# An antibody Fv against the helical face of NifW

The binder covers a mostly helical surface of NifW, the nitrogenase-stabilizing/protective protein of Xanthobacter, where hydrophobic side chains lie among basic ones beside a short loop. All structures and binding changes described here are computational predictions, not experimental observations.

Target sequence: MSVVDKLKSLHSAEEFFELLQVEYQPEVLQVLRLHILRRMGQYLVSAEFEGMSEDEIFTAAQSMLSQAYEDFIKSNPMAERVFKVLKEHDPSRPAAPGPKPSFVSLTTLKTGS

Starting Fv: VH: QVQLQESGPGLVKPSETLSLTCTVSGFSDKDDVLHWVRQAPGKGLEWLGVIVNFIIRDYNTPFTSRLTISVDTSKNQFSLKLSSVTAADTAVYYCAREPDPAFDHWGQGTLVTVSS VL: EIVLTQSPDFQSVTPKEKVTITCRASQSVLYLLHWYQQKPDQSPKLLIKHATELVSGIPSRFSGSGSGTDFTLTINSLEAEDAATYYCQQALYSPITFGQGTKLEIK

Co-folded model of the target and the binder:
């Protein structure tokens, strides 16, 4: 079964990270899974796998998922706000006010960032 | 303008597989994110799952053993299959798209009745 | 899973009145909360995204406020066409979840 066929058989974010052997913080993935997966999808659309061996495809997919994870937690204002809230010392405090929402979209991040 | 159209049989027998198609037309670009949402008659909305760029899927937990979302890229058609249906699966089924996680484009919905 | 609890479940209102619908999340969803209108036999229609952002083409009598766990949809000067069921939706956590709905009827 090819790497692409294995990826097409997966049904959760955790399965993608586990198959591709990409490290993640479970609490971040729980919050950002839909957003990270959308970013990964954007990388896959632009990918050129023709002529690559299965090992090369695996390494490329691994890099795309790792990059999607890092891009989202480092460069996205919503991801930064979420990450900050998860790291707050006192979780009993009121939720941080959200003065103006920022858009969190894999498509918007690709075209609008 | 993006347009979504659900299609499929309106009646499905218990224990069989419900199978629906969502056809996407109009503006077509690299944003191939499609969700399935259902609504039992007189009830609220229930998210079923998502497919991202024809490959990446995430399903609502109660459905992970019964639900398959797939795509035929040559036809811009997304499919939903729900196996082992019961009367509890009677609902209007919607496909929906979004450039972010707010659903701004919905199909008109298709009613599927599960009955003998 | 995030439970969204709307109040009230049902309200009968007079045109021109101000209507307030609330949505309470079981834990913080930050500002990733959206509001939909659904008329009988129609698909949901997005009104407000990200708690406060009015969607293009939606009348300005609709507004949204709140963040974290407590959110409000407000309809200033209700019109007869606003008779519908309204849903809140959170998009921070998977699975995506919706409130149980608030049905508005016009006298």

Numbering is sequential along each chain rather than following an antibody scheme. Each round modifies the template, meaning the best design so far.

## The heavy-chain loops and the light-chain edge

Round 1 changes heavy-chain lysine 30 to aspartate, tyrosine 59 to leucine and proline 99 to serine, plus light-chain leucine 30 to phenylalanine. The originals touch target Val45, His11, Arg38 and Val82, respectively. The predicted effect on binding is unfavorable, and the template stays. No reliable pose emerges to explain why.

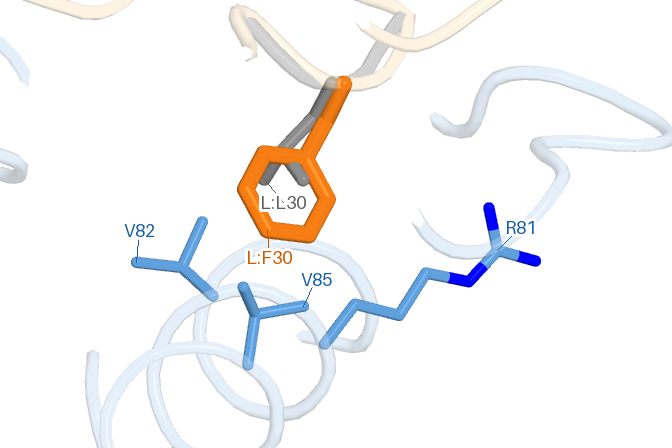
Light-chain leucine 30 to phenylalanine, overlaid on the earlier pose near target Val82, with the old side chain gray, the new orange and target residues blue. Throughout, dashed lines are the polar contacts of just the one model drawn; some don't hold up in repeat predictions, and the text doesn't count them.

Round 2 changes heavy-chain isoleucine 55 to leucine and arginine 57 to histidine, plus light-chain glutamate 53 to arginine and serine 94 to aspartate. On the target, the isoleucine meets Leu7 and Leu44, the old arginine Lys8, and the serine Arg33 and Leu34; the glutamate has no steady partner. The computed verdict is strongly unfavorable, and the set is dropped. Its pose is too uncertain to interpret.

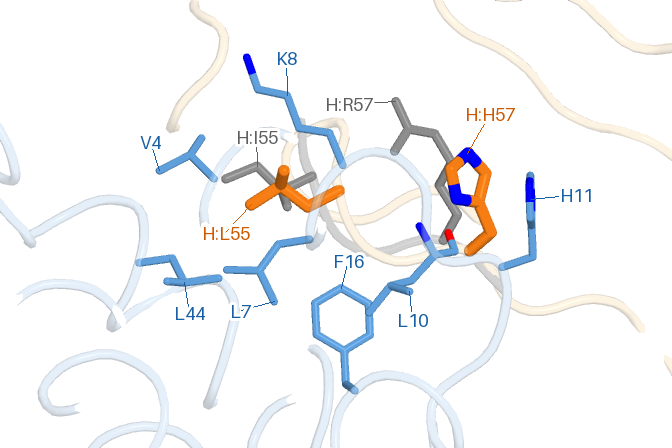
Heavy-chain arginine 57 to histidine and isoleucine 55 to leucine, near target Leu7, Lys8 and His11.

Round 3 changes heavy-chain isoleucine 56 to leucine, aspartate 58 to glutamate and proline 101 to leucine. The isoleucine sits against target Phe16, Leu37, Met40 and Leu44, the aspartate pairs with Arg33 and touches Leu37, and the proline makes no lasting contact. The modelled complex seems far more tightly bound and becomes the template.

In a shifted pose, heavy-chain Leu56 occupies the same hydrophobic patch and Leu101 reaches target Arg38. Heavy-chain Glu58 keeps the salt bridge, touches target Leu34 and hydrogen-bonds to the Ala13 backbone. Its extra reach plausibly helps, though no substitution is isolated.

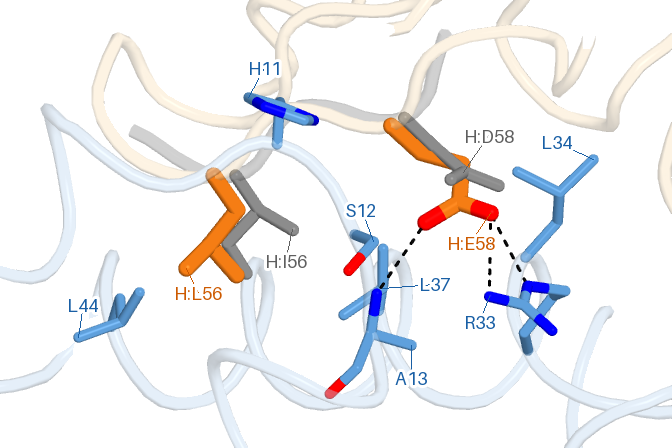
Heavy-chain aspartate 58 to glutamate and isoleucine 56 to leucine, near target Ala13, Arg33 and Leu44.

## The light-chain contacts

Round 4 changes light-chain tyrosine 31 to aspartate and leucine 92 to phenylalanine. The tyrosine now lacks a steady partner, while the leucine's backbone hydrogen-bonds to target His35. The pair is predicted to make a stronger binder and is carried forward. The aspartate forms a salt bridge with target Arg81, and the ring lies against Val31 and Val82. Charge pairing, hydrophobic burial or both may contribute.

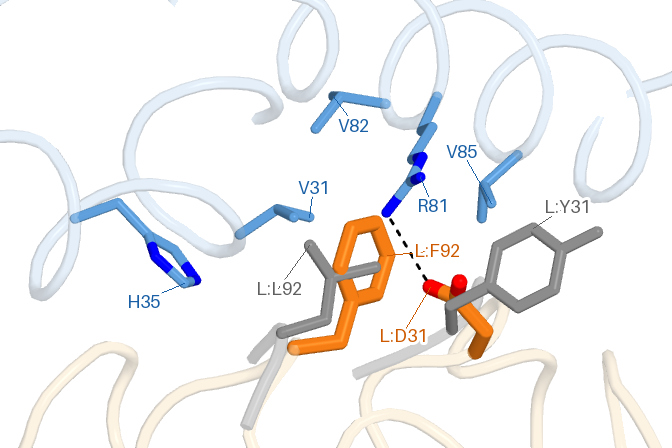
Light-chain leucine 92 to phenylalanine and tyrosine 31 to aspartate, near target Val31, Arg81 and Val82.

Round 5 changes heavy-chain phenylalanine 54 to leucine, plus light-chain serine 94 to alanine and isoleucine 96 to leucine. The phenylalanine grazes target Lys8, the serine meets Arg33 and Leu34, and the isoleucine meets Leu34. The predicted effect is essentially null, so the template stays. The contacts persist, suggesting that these positions tolerate conservative substitutions.

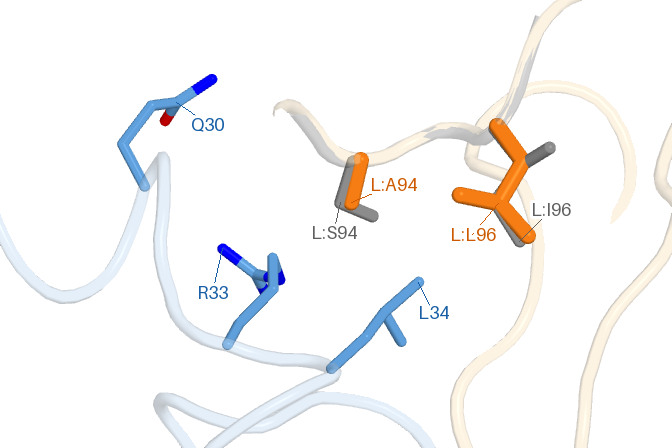
Light-chain serine 94 to alanine and isoleucine 96 to leucine, near target Arg33 and Leu34.

## The hydrophobic patch and the target's His11 loop

Round 6 changes heavy-chain asparagine 53 to glutamate, leucine 56 to valine and tyrosine 59 to glycine. The asparagine touches target Leu44, the leucine covers Phe16, Met40 and Leu44, and the tyrosine holds His11 through packing and a backbone hydrogen bond. The computed call is strongly unfavorable, and nothing is kept. Valine misses target Met40 and Leu44, glycine only brushes His11, and glutamate meets Gly41. Packing lost to smaller side chains is a likely cause.

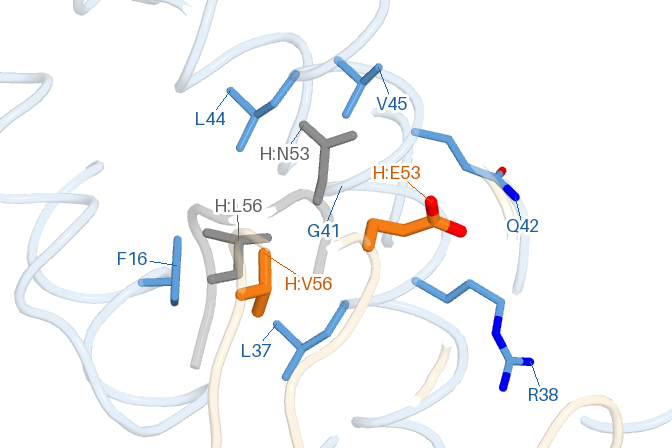
Heavy-chain leucine 56 to valine and asparagine 53 to glutamate, near target Phe16, Gly41 and Leu44.

Round 7 changes heavy-chain aspartate 31 to arginine, valine 52 to isoleucine and arginine 57 to lysine, plus light-chain isoleucine 96 to leucine. In order, the originals graze target Val45; skim Leu37, Arg38 and Gly41; engage Lys8 and His11; and touch Leu34. With these substitutions the modelled complex seems more tightly bound, and it becomes the template.

Heavy-chain Ile52 settles against target Leu37 and Arg38, perhaps filling a gap. The lysine retains a hydrogen bond to the target Lys8 backbone, the leucine stays on Leu34, and the new arginine finds no steady partner. Credit cannot be divided among them.

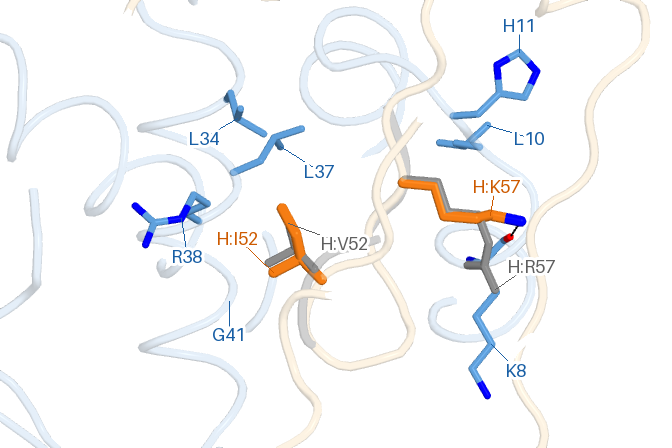
Heavy-chain arginine 57 to lysine and valine 52 to isoleucine, near target Lys8, Leu37 and Arg38.

Round 8 changes heavy-chain phenylalanine 54 to glutamate and lysine 57 to leucine, plus light-chain leucine 32 to valine. The phenylalanine grazes target Lys8, the lysine bonds to that residue's backbone, and the old leucine skims His35 and Met78. The swap is expected to leave a weaker binder and is dropped. Valine rests on target Met78, but hydrogen bonds to Lys8 and His35 disappear, which may explain the decline.

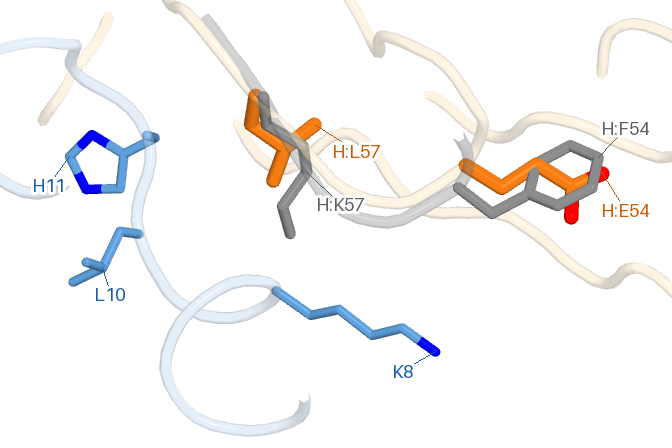
Heavy-chain lysine 57 to leucine and phenylalanine 54 to glutamate, near target Lys8 and His11.

Round 9 changes heavy-chain leucine 56 to valine, lysine 57 to histidine and tyrosine 59 to threonine. The leucine fills the hydrophobic patch, while the others hold target Lys8 and His11. The predicted effect is strongly unfavorable, leaving the template unchanged. Hydrogen bonds to the target backbone survive, but valine again misses Met40 and Leu44, and packing against His11 vanishes. Those bonds apparently cannot replace side-chain burial.

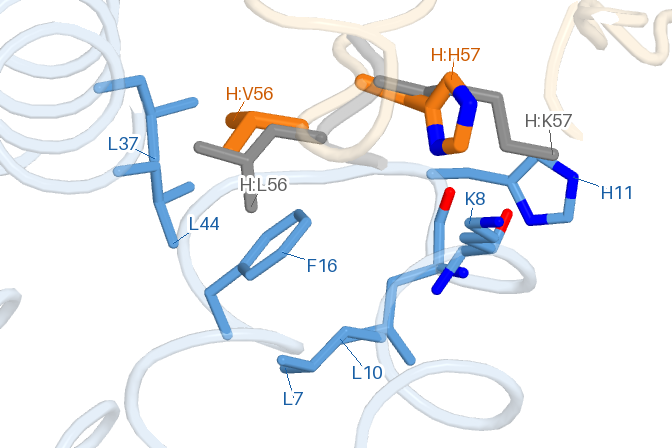
Heavy-chain lysine 57 to histidine and leucine 56 to valine, near target Lys8, Leu10 and Phe16.

Round 10 changes heavy-chain isoleucine 55 to glutamine, leucine 56 to phenylalanine, lysine 57 to leucine and leucine 101 to glutamine. In order, the originals contact target Leu7 and Lys8; the hydrophobic patch; Lys8 and His11; and Arg38. The computed call is strongly unfavorable, and the set is discarded.

The ring covers the patch, but the pose shifts. Despite new hydrogen bonds to target Leu7 and His11, heavy-chain Glu58 and Tyr59 lose theirs to the target backbone, and heavy-chain Gln101 makes only glancing contacts. The ring's bulk may displace the binder loop.

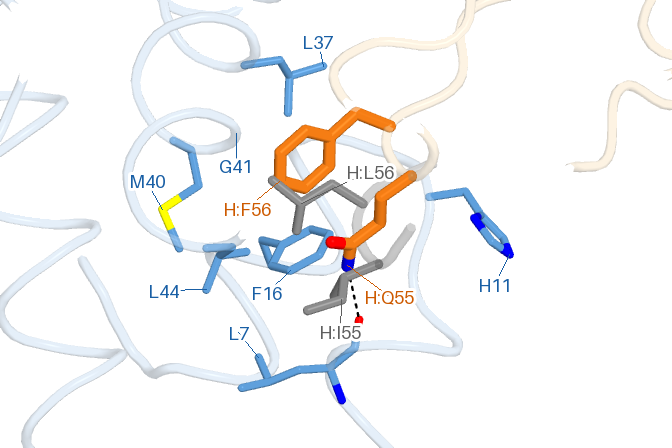
Heavy-chain leucine 56 to phenylalanine and isoleucine 55 to glutamine, near target Leu7, Phe16 and Met40.

Round 11 changes heavy-chain isoleucine 55 to tyrosine and leucine 56 to phenylalanine, plus light-chain serine 94 to threonine. The originals meet target Leu7 and Lys8, the hydrophobic patch, and Arg33 and Leu34, respectively. The modelled complex seems far more loosely bound and is set aside. Threonine adds a hydrogen bond to target Arg33, but heavy-chain Tyr59 again loses its backbone bond to target His11. This fits crowding by the phenylalanine without proving it.

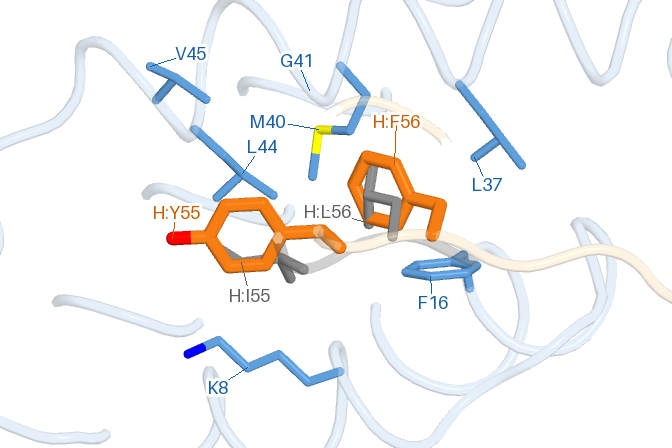
Heavy-chain leucine 56 to phenylalanine and isoleucine 55 to tyrosine, near target Lys8, Phe16 and Leu44.

## The rim of the interface

Round 12 changes heavy-chain tyrosine 59 to aspartate, plus light-chain leucine 30 to tyrosine and tyrosine 93 to alanine. The originals rest on target His11, Arg81 and Val31, respectively. The swap is predicted to give a weaker binder and is not kept. The backbone bond to target His11 remains, but packing fades at each substituted position, a plausible source of the loss.

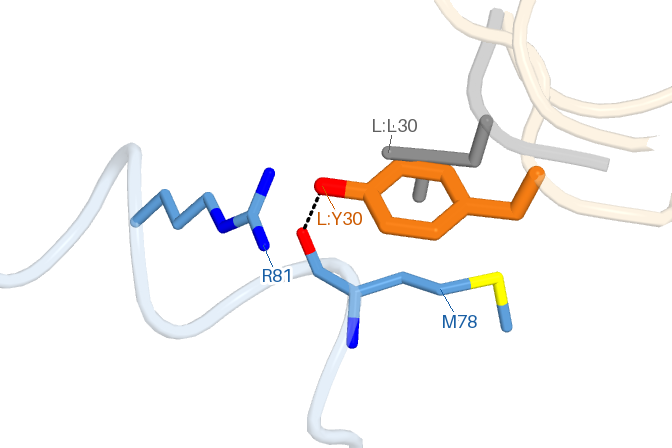
Light-chain leucine 30 to tyrosine, near target Met78 and Arg81.

Round 13 changes heavy-chain serine 28 to leucine, lysine 30 to arginine and proline 99 to lysine. The serine has no steady partner, the old lysine touches target Val45, and the proline grazes Arg38. The predicted effect is favorable, and all are carried forward. The pose shifts and heavy-chain Glu58 gains packing against target Arg33. Of the new residues only the arginine even brushes the target, so their contacts do not explain the gain.

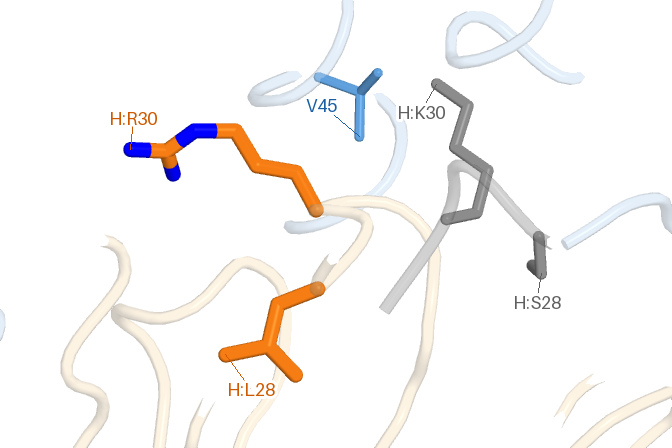
Heavy-chain lysine 30 to arginine and serine 28 to leucine, with target Val45 and the old binder overlaid on the new pose.

Round 14 changes heavy-chain arginine 31 to asparagine and light-chain serine 94 to alanine. The arginine now touches target Val45 and Ser92, and the serine meets Arg33 and Leu34. The computed call is about neutral, so the template stays. Only the contact with target Ser92 disappears, suggesting that it contributes little.

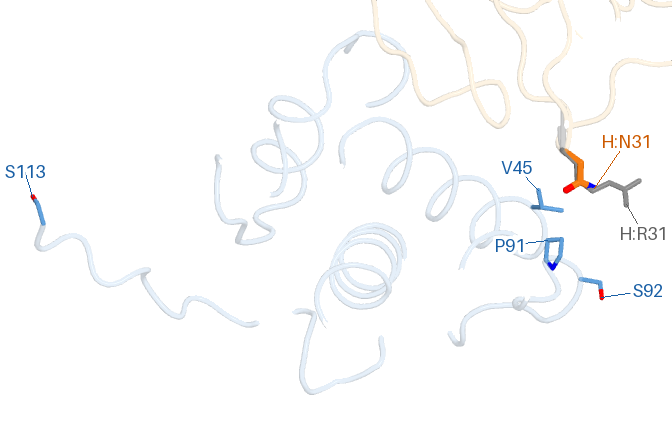
Heavy-chain arginine 31 to asparagine, near target Val45 and Ser92.

## Along the target's Arg33 and Arg38 helix

Round 15 changes heavy-chain asparagine 53 to phenylalanine and light-chain alanine 91 to phenylalanine. The asparagine lies against target Gly41 and Leu44, while the alanine skims His35 and Arg38. The modelled complex seems more loosely bound and is dropped. The heavy-chain ring meets target Gly41, Gln42 and Val45 in a shifted pose, and the light-chain ring gains nothing. The added bulk may disturb the fit.

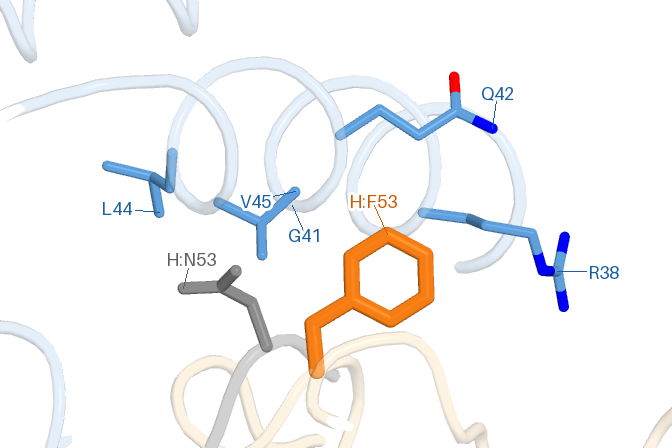
Heavy-chain asparagine 53 to phenylalanine, near target Gly41, Gln42 and Val45.

Round 16 changes heavy-chain arginine 31 to asparagine, lysine 57 to arginine and glutamate 58 to aspartate. In order, the originals contact target Val45 and Ser92; Lys8 and His11; and Ala13, Arg33 and Leu34. The swap is expected to weaken binding, and the template stays. The new arginine keeps the bond to target Lys8, while aspartate retains the Arg33 salt bridge but loses Ala13 and Leu34. Since the asparagine is tolerated in round 14, the shorter acid is the likeliest cause.

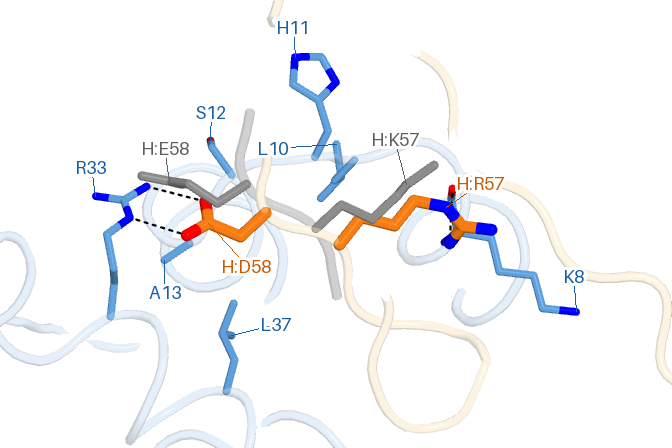
Heavy-chain glutamate 58 to aspartate and lysine 57 to arginine, near target Lys8, Ala13 and Arg33.

Round 17 changes heavy-chain isoleucine 55 to glutamine, tyrosine 59 to arginine and glutamate 98 to threonine. The isoleucine meets target Leu7 and Lys8, the tyrosine holds His11, and the glutamate pairs with Arg38. The predicted effect is unfavorable, and nothing is kept. Arginine still holds target His11, but glutamine leaves Leu7 and threonine has no steady contact. The missing salt bridge probably contributes.

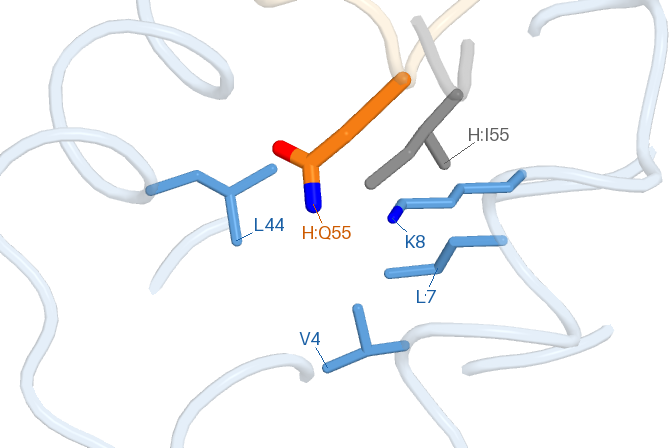
Heavy-chain isoleucine 55 to glutamine, near target Leu7 and Lys8.

Round 18 changes heavy-chain arginine 30 to aspartate, glutamate 58 to arginine and lysine 99 to tyrosine. The old arginine grazes target Val45, the glutamate engages Ala13, Arg33 and Leu34, and the lysine has no steady partner. The computed call is strongly unfavorable, so the template stands. The new arginine puts positive charge beside target Arg33, and bonds to the Ala13 and His11 backbones are lost. Repulsion replacing a salt bridge is the likely reason.

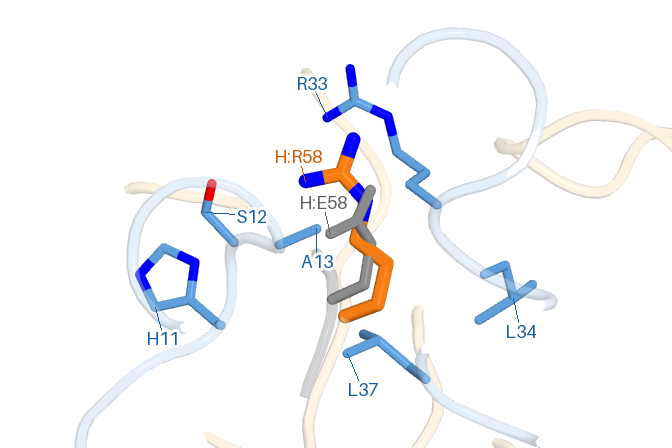
Heavy-chain glutamate 58 to arginine, near target His11, Ala13 and Arg33.

## The whole interface

The best design is the round 13 template, predicted to bind far better than the start. It combines the substitutions of rounds 3, 4, 7 and 13.

Final Fv: VH: QVQLQESGPGLVKPSETLSLTCTVSGFLDRRDVLHWVRQAPGKGLEWLGVIINFILKEYNTPFTSRLTISVDTSKNQFSLKLSSVTAADTAVYYCAREKDLAFDHWGQGTLVTVSS VL: EIVLTQSPDFQSVTPKEKVTITCRASQSVLDLLHWYQQKPDQSPKLLIKHATELVSGIPSRFSGSGSGTDFTLTINSLEAEDAATYYCQQAFYSPLTFGQGTKLEIK

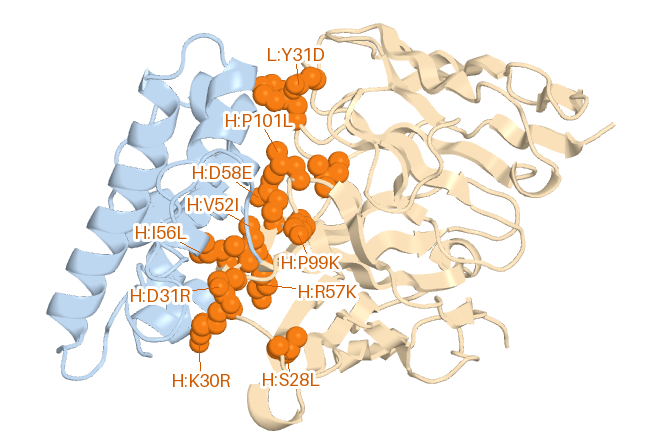
The whole final complex, with the target pale blue, the binder pale orange and side chains that differ from the start as orange spheres.

The predictions favor a binder anchored by its second heavy-chain loop, although substitutions come in groups and individual roles remain inferences. In that loop, Leu56 suits the target patch of Phe16, Leu37, Met40 and Leu44, supported by aliphatic side chains at heavy-chain positions 52 and 55. Heavy-chain Glu58 has the charge for target Arg33 and the reach for Ala13. Heavy-chain Lys57 donates a hydrogen bond to the target Lys8 backbone, and heavy-chain Tyr59 offers target His11 both a ring and a backbone bond.

Around this core, the predictions favor acids facing arginines: heavy-chain Glu98 at target Arg38, and light-chain Asp31, which pairs with target Arg81 when introduced, though not in the final pose. They also favor hydrophobic cover from heavy-chain Leu101 over target Arg38, and from light-chain Phe92 and Tyr93 over target Val31. Light-chain position 94 accepts serine or alanine.

The predictions disfavor valine or phenylalanine at heavy-chain position 56, a shorter acid or a positive charge at 58, and loss of the ring at 59 or the acid at 98. New contacts do not appear to compensate for pulling the binder loop off the target backbone around His11.